User: How does a binder grip a helical surface where oily side chains lie among charged ones? My target is a DUF465 domain-containing protein from Gammaproteobacteria, and my binder is a nanobody.

Target: MLGENHLLTTDFPEFKEMIQTLCEQDNQFKQENSRYSLLDKEIRELELSNTPISDDEMHKLKHDRSVLKDALYARLKQMPA

Starting binder: QVQLQESGGGSVQAGGSLRLSCVASGSIGSISFMDWYRQAPGKQRELVAGIARYGNTLYGDFVKGRFTISRDNAKNTVYLQMDSLKPEDTAVYYCAAIEPLTSPRPLSYWGHGTQVTVSS

Co-folded model of the target and the binder:
Amino acid sequence: MLGENHLLTTDFPEFKEMIQTLCEQDNQFKQENSRYSLLDKEIRELELSNTPISDDEMHKLKHDRSVLKDALYARLKQMPA
Amino acid sequence: QVQLQESGGGSVQAGGSLRLSCVASGSIGSISFMDWYRQAPGKQRELVAGIARYGNTLYGDFVKGRFTISRDNAKNTVYLQMDSLKPEDTAVYYCAAIEPLTSPRPLSYWGHGTQVTVSS
């Protein structure tokens, strides 16, 4: 399953090639993108499963996902086109 | 704040196994991920495995099914079971905990590291 980079590229299709390049060249970006993808997978699995989770916990996970996404986007905006 | 304590490192011959443990304490309710990293002398630190709060996992490409990350929430402990060890797995292994924030960078907490040495 290779969906992690694809999820960020789904949100920012105009940066698809830059995302791939940064994942190859910048270990910190690669690690942060992997964490964003892992958190997104966890949120999706929790929403699709019968596993109980409180509304407060789900809101925290979604907030954390937004924080990671914003950090990744800020890095993409700093790169030369 | 979060404190991390690794244990379980040591020396083993190639083909052997080790189980690393990382106990987390402090304000752990804000932690989204717990990860294992490793760093060999002269090399960059690299991700070995990560586990999210509710159990989803991620592995570095070099792992190839040889290592398994797991957690025991009652003990606030994350484990790394390392099987089929190779000499190139020799490194200091670090536990890390990740707390996303509203700032541009998530906060990371790191343990002191535990040495793993694999002899040929």

Model: In general, it has to cover the nonpolar groups while finding partners for any charges it takes out of water. All structures and outcomes here are computed predictions, untested by experiment. Numbering runs sequentially along each chain, without an antibody scheme, and residues are the binder's unless marked as the target's. Each trial is compared with the working design, the best so far.

User: Would F33W with N56P tighten or loosen the grip on the target?

Model: Loosen it greatly, the predictions say. F33 in CDR1 rests against target R35, L38 and L39, and N56 in CDR2 against target K41 and E42. The variant has no reliable bound structure, so neither tryptophan's bulk nor proline's rigidity can be singled out.

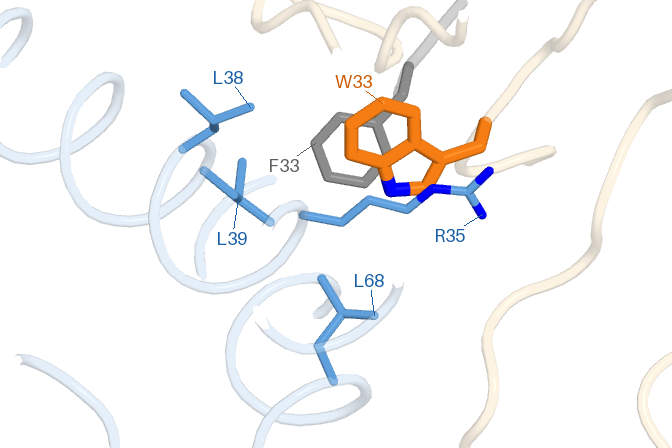
F33W beside target R35, L38, L39 and L68, with the old side chain gray, the new one orange and target residues blue. Only one of the repeated predictions is pictured each time, with dashes for its possible hydrogen bonds; a bond that most other predictions lack is treated as absent in the text.

User: Does A52L favour binding or disfavour it?

Model: Favours it, as modelled. Alanine at this CDR2 position meets target L38 and E42, while leucine also reaches target L39, probably filling nonpolar space. N56 gains hydrogen bonds to target K41 and E45, although F33 loses touch with both leucines. A52L joins the working design.

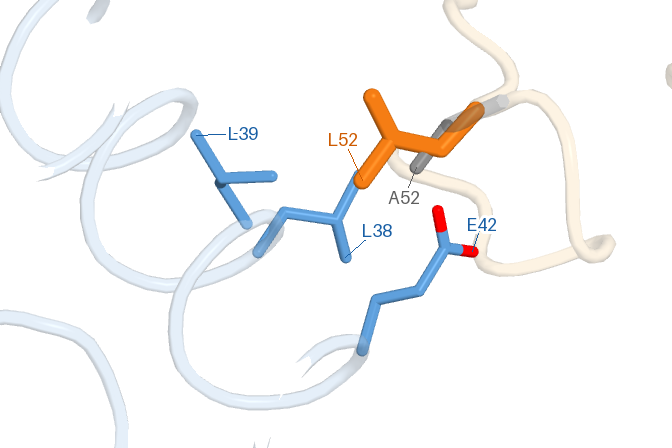
A52L beside target L38, L39 and E42.

User: Summarise the binding consequence of Y54H with L58I.

Model: Reduced predicted binding. In CDR2, Y54 lies against target E42, L46, I53 and L61, and histidine gives up the last two. Isoleucine at 58 keeps leucine's contacts with target S34 and L38. The lost hydrophobic cover is a plausible cause, though neither edit is isolated.

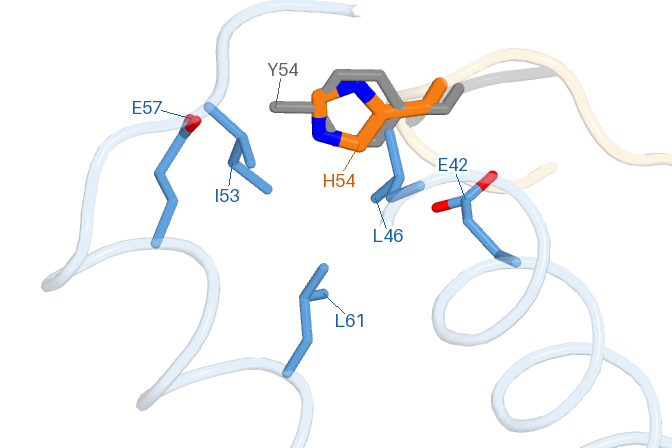
Y54H beside target E42, L46, I53, E57 and L61.

User: Is it true that D35T would leave binding unaffected?

Model: No, binding is expected to drop. D35 in CDR1 forms a salt bridge with target R35, which neutral threonine cannot replace. The hydrogen bond from framework Y37 to that arginine also disappears, as do bonds to target K60 and D64. The charge pair seems to steady its surroundings.

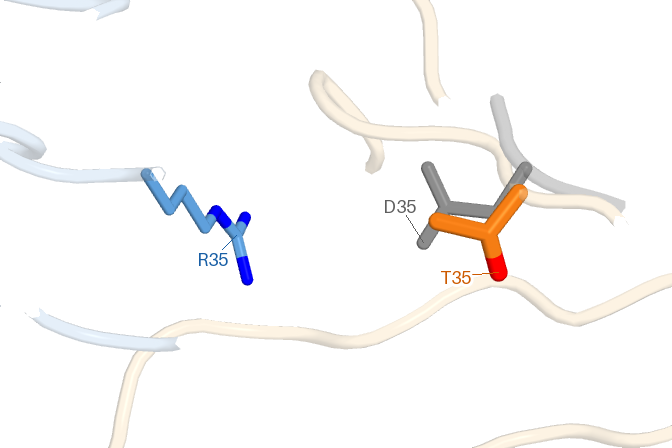
D35T beside target R35.

User: What happens when the binder carries F33Y and L58F?

Model: Predicted binding deteriorates sharply. F33 sits against target R35 and L68, and L58 against target S34 and L38. With both enlarged, no trustworthy complex emerges. Crowding is possible, but there are no new contacts to confirm it.

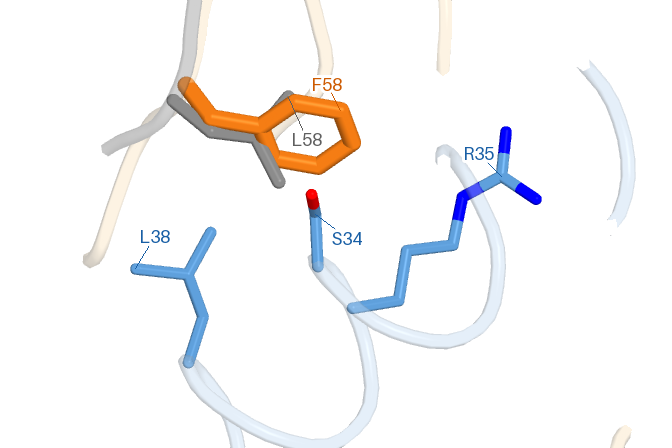
L58F beside target S34, R35 and L38.

User: Can you tell me how binding shifts, if at all, with R53K and P104G?

Model: It shifts upward in the model. Lysine at 53 in CDR2 keeps arginine's salt bridge to target E57, and position 104 in CDR3 has no lasting target contact before or after. The contacts don't explain the gain. Both edits are carried forward.

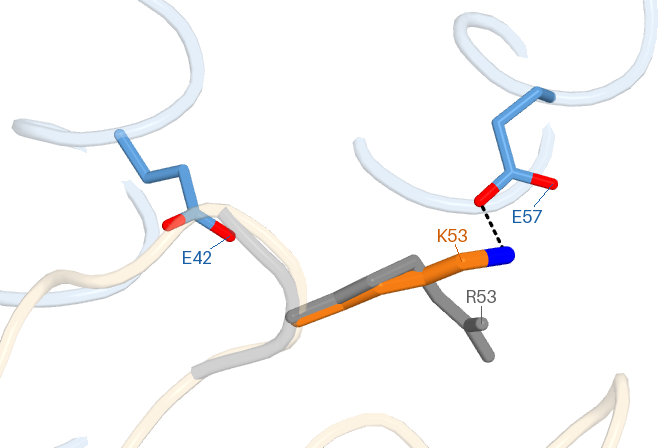
R53K beside target E42 and E57.

User: Would Y54F tighten or loosen the grip?

Model: Likely neither, by prediction. Removing the hydroxyl costs a hydrogen bond to target E57, but the ring still covers target L46, I53 and L61, and the backbone still bonds to target E42. The ring appears to matter more than its hydroxyl. The working design keeps tyrosine.

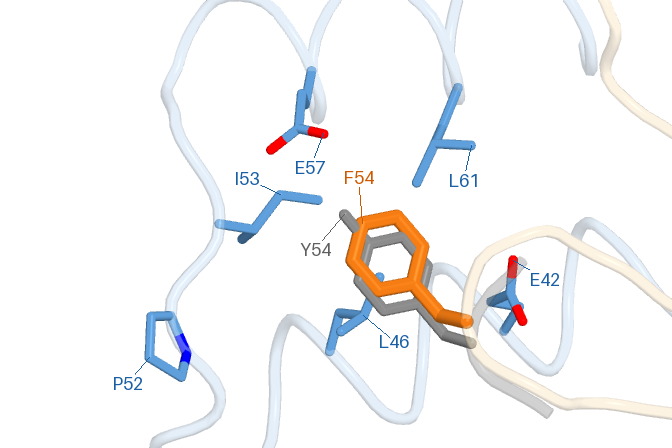
Y54F beside target E42, L46, I53, E57 and L61.

User: Does F33D with G55K favour binding or disfavour it?

Model: Disfavours it, as computed. Aspartate gains a salt bridge to target R35 but loses phenylalanine's contact with target L68. In CDR2, lysine only grazes target E42, where glycine makes a backbone hydrogen bond. Bonds to target D64 and E57 go too, and the new charge pair apparently cannot offset these losses.

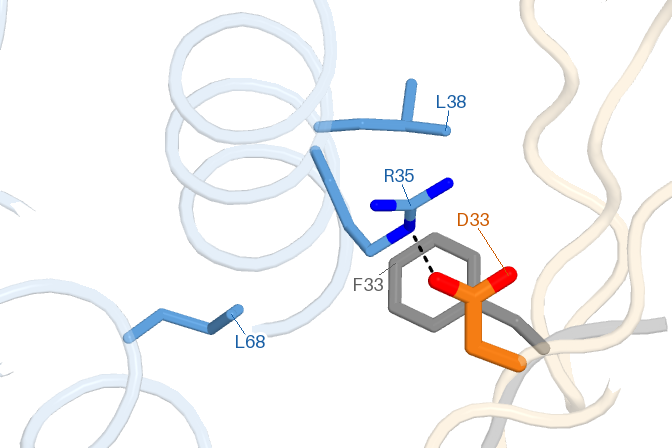
F33D beside target R35, L38 and L68.

User: Sum up what P100F means for binding.

Model: Enhanced binding is predicted. Both residues at this CDR3 position touch target D64, V67 and L68, but the larger phenylalanine may cover the valine and leucine more fully. Nearby, I98 picks up contact with target R35. P100F enters the working design.

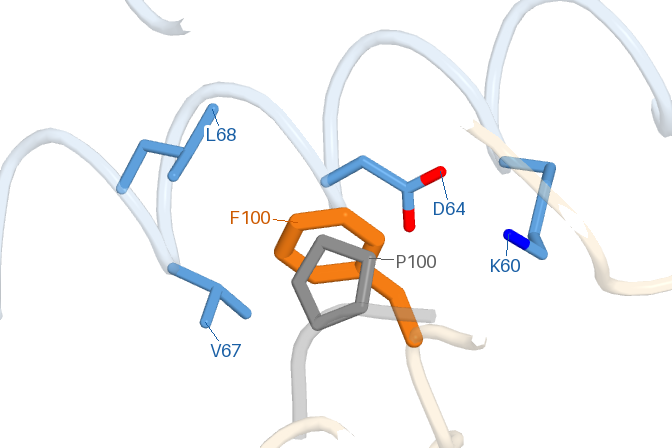
P100F beside target K60, D64, V67 and L68.

User: Would N56V leave binding unaffected?

Model: No, modelled binding would drop steeply. Asparagine's amide hydrogen-bonds to target K41, E42 and E45. Valine still fits against this patch and keeps the backbone bond to target E42, but its side chain can neither donate nor accept hydrogen bonds, which probably leaves those charges poorly satisfied.

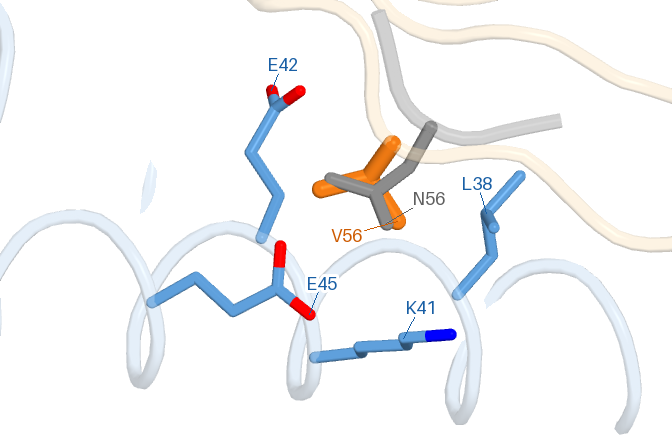
N56V beside target L38, K41, E42 and E45.

User: What happens to binding with Y54W and L58Y?

Model: It is expected to deteriorate severely. Tryptophan reaches target T51 but loses the hydrogen bond to target E57 and the backbone bond to target E42. Tyrosine at 58 merely brushes target S34 and L38, where leucine nestles against both and target R35. Either larger side chain could be a poor fit.

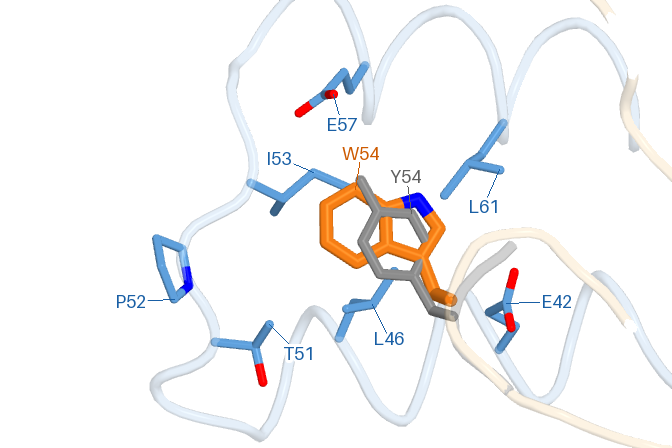
Y54W beside target E42, L46, T51, I53, E57 and L61.

User: How does binding shift, if at all, with F33L and L52I?

Model: Far downward, in the predictions. Isoleucine keeps the same partners at 52, and leucine at 33 adds target L38 and L39. However, the binder settles differently, gaining CDR3 links to target E32 and R35 while losing the framework contacts of Y37 and L47. Side-chain shape at either position may govern how it sits.

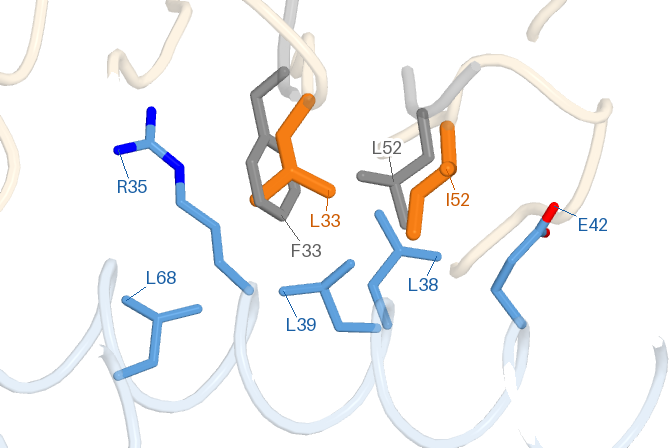
L52I and F33L beside target R35, L38, L39, E42 and L68.

User: Would Y54F with N56V tighten or loosen the hold?

Model: Loosen it considerably, as modelled. Both positions keep their backbone bonds to target E42 but lose their side-chain hydrogen bonds. Since Y54F alone changes little and N56V alone is very costly, valine is the likely cause.

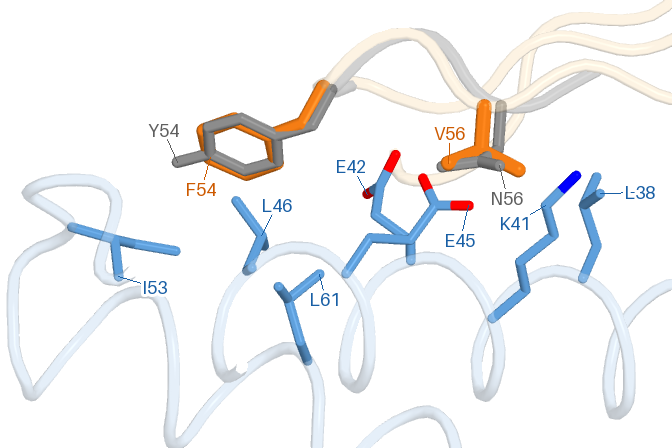
Y54F and N56V beside target K41, E42, E45, L46, I53 and L61.

User: Does L52A favour or disfavour binding?

Model: The prediction is that it disfavours it. Alanine no longer reaches target L39, and although F33 takes up that contact, K53 loses its salt bridge and N56 its hydrogen bond to target K41. This mirrors A52L and suggests that leucine helps position the rest of CDR2.

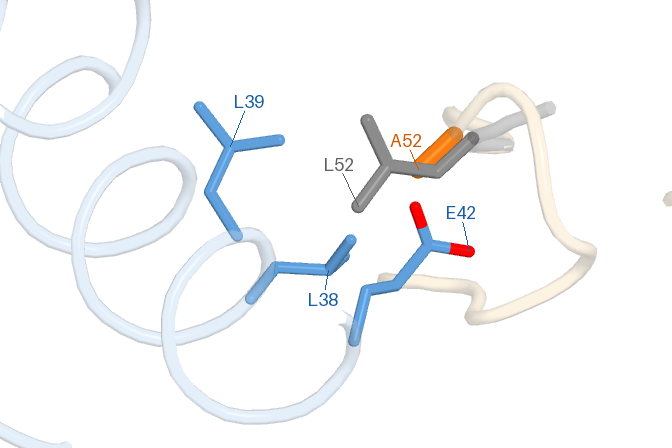
L52A beside target L38, L39 and E42.

User: Summarise the effect of L58P with I98V.

Model: Greatly reduced binding, by computation. Valine in CDR3 still touches target R35, as isoleucine does, but proline abandons leucine's contacts with target S34, R35 and L38. Y37, K53 and Y54 each lose a polar link as well. Proline may distort CDR2, though valine's share is unknown.

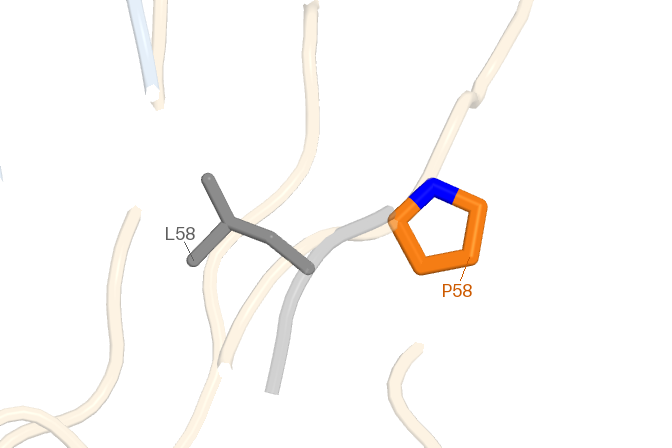
L58P, with the old binder laid onto the new pose and no target residue close enough to draw.

User: Is it true that Y54F would leave binding unaffected now that F100 is present?

Model: Yes, predicted binding is essentially unaffected. Phenylalanine loses contact with target E57 but again preserves the hydrophobic contacts and backbone bond, so the hydroxyl still looks dispensable. Y54 stays.

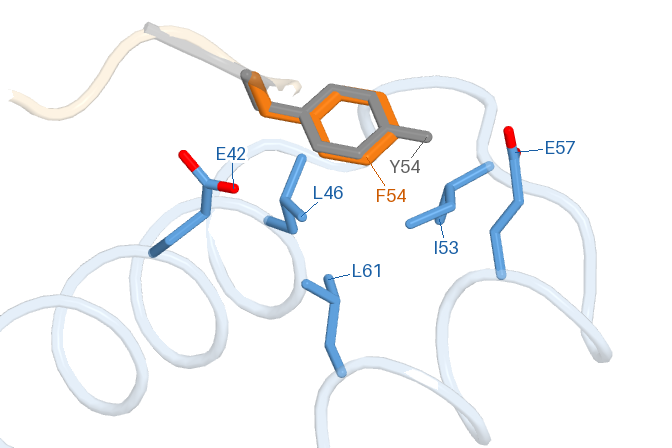
Y54F beside target E42, L46, I53, E57 and L61.

User: What happens when the binder carries L101I?

Model: Binding probably stays level, going by the model. Leucine at this CDR3 position skims target H63, and isoleucine skims target V67, so neither seems to contribute much. The working design retains L101.

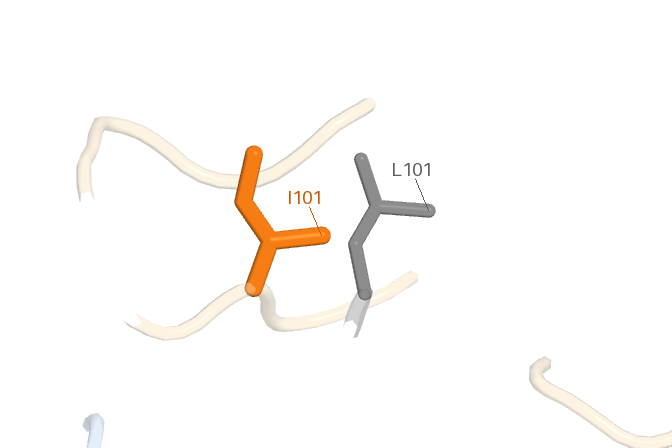
L101I, with no target residue close enough to draw.

User: Can you say how binding shifts, if at all, with T102G and P106W?

Model: It is predicted to shift upward. In CDR3, proline at 106 touches target V67, whereas tryptophan spreads across target E32, L68 and A71. Position 102 stays marginal, near target H63, and F33 regains target L38 and L39. The broad ring plausibly helps, but glycine's flexibility may also count. Both edits are kept.

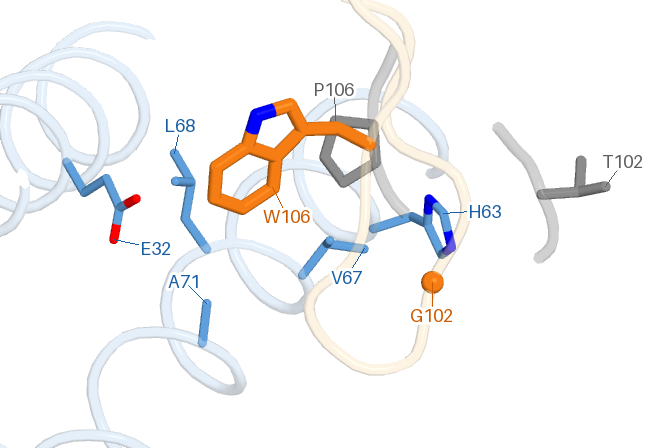
P106W and T102G beside target E32, H63, V67, L68 and A71.

User: Which design is best overall?

Model: The one carrying A52L, R53K, P100F, T102G, P104G and P106W. It is predicted to bind far better than the start, with a confidently modelled interface.

Final binder: QVQLQESGGGSVQAGGSLRLSCVASGSIGSISFMDWYRQAPGKQRELVAGILKYGNTLYGDFVKGRFTISRDNAKNTVYLQMDSLKPEDTAVYYCAAIEFLGSGRWLSYWGHGTQVTVSS

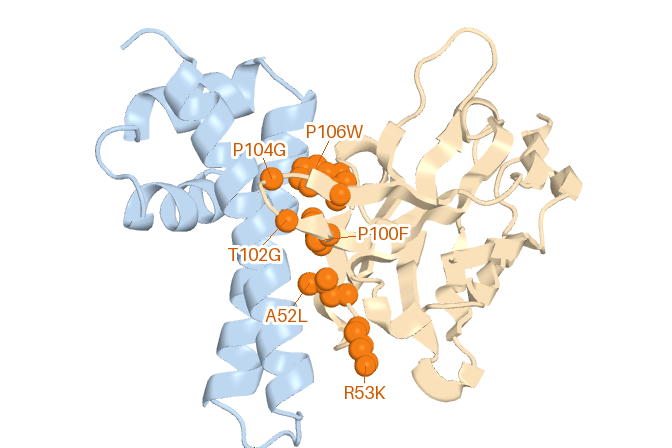
The final complex, with the target pale blue, the binder pale orange and side chains that differ from the start as orange spheres.

User: So what does this target want from a binder?

Model: The predictions favour well-placed polar partners set among hydrophobic contacts. D35 should pair with target R35, supported by Y37, while N56 offers its amide to target K41, E42 and E45, and K53 meets target E57.

For the nonpolar surface, they favour leucine at 52 against target L38 and L39, tyrosine or phenylalanine at 54 over target L46, I53 and L61, and phenylalanine at 100 on target V67 and L68. Tryptophan at 106, alongside G102, extends that cover.

They argue against removing the charge at 35, replacing the amide at 56 or shrinking 52. F33, G55 and L58 also look best left alone, though their replacements appear only in paired edits.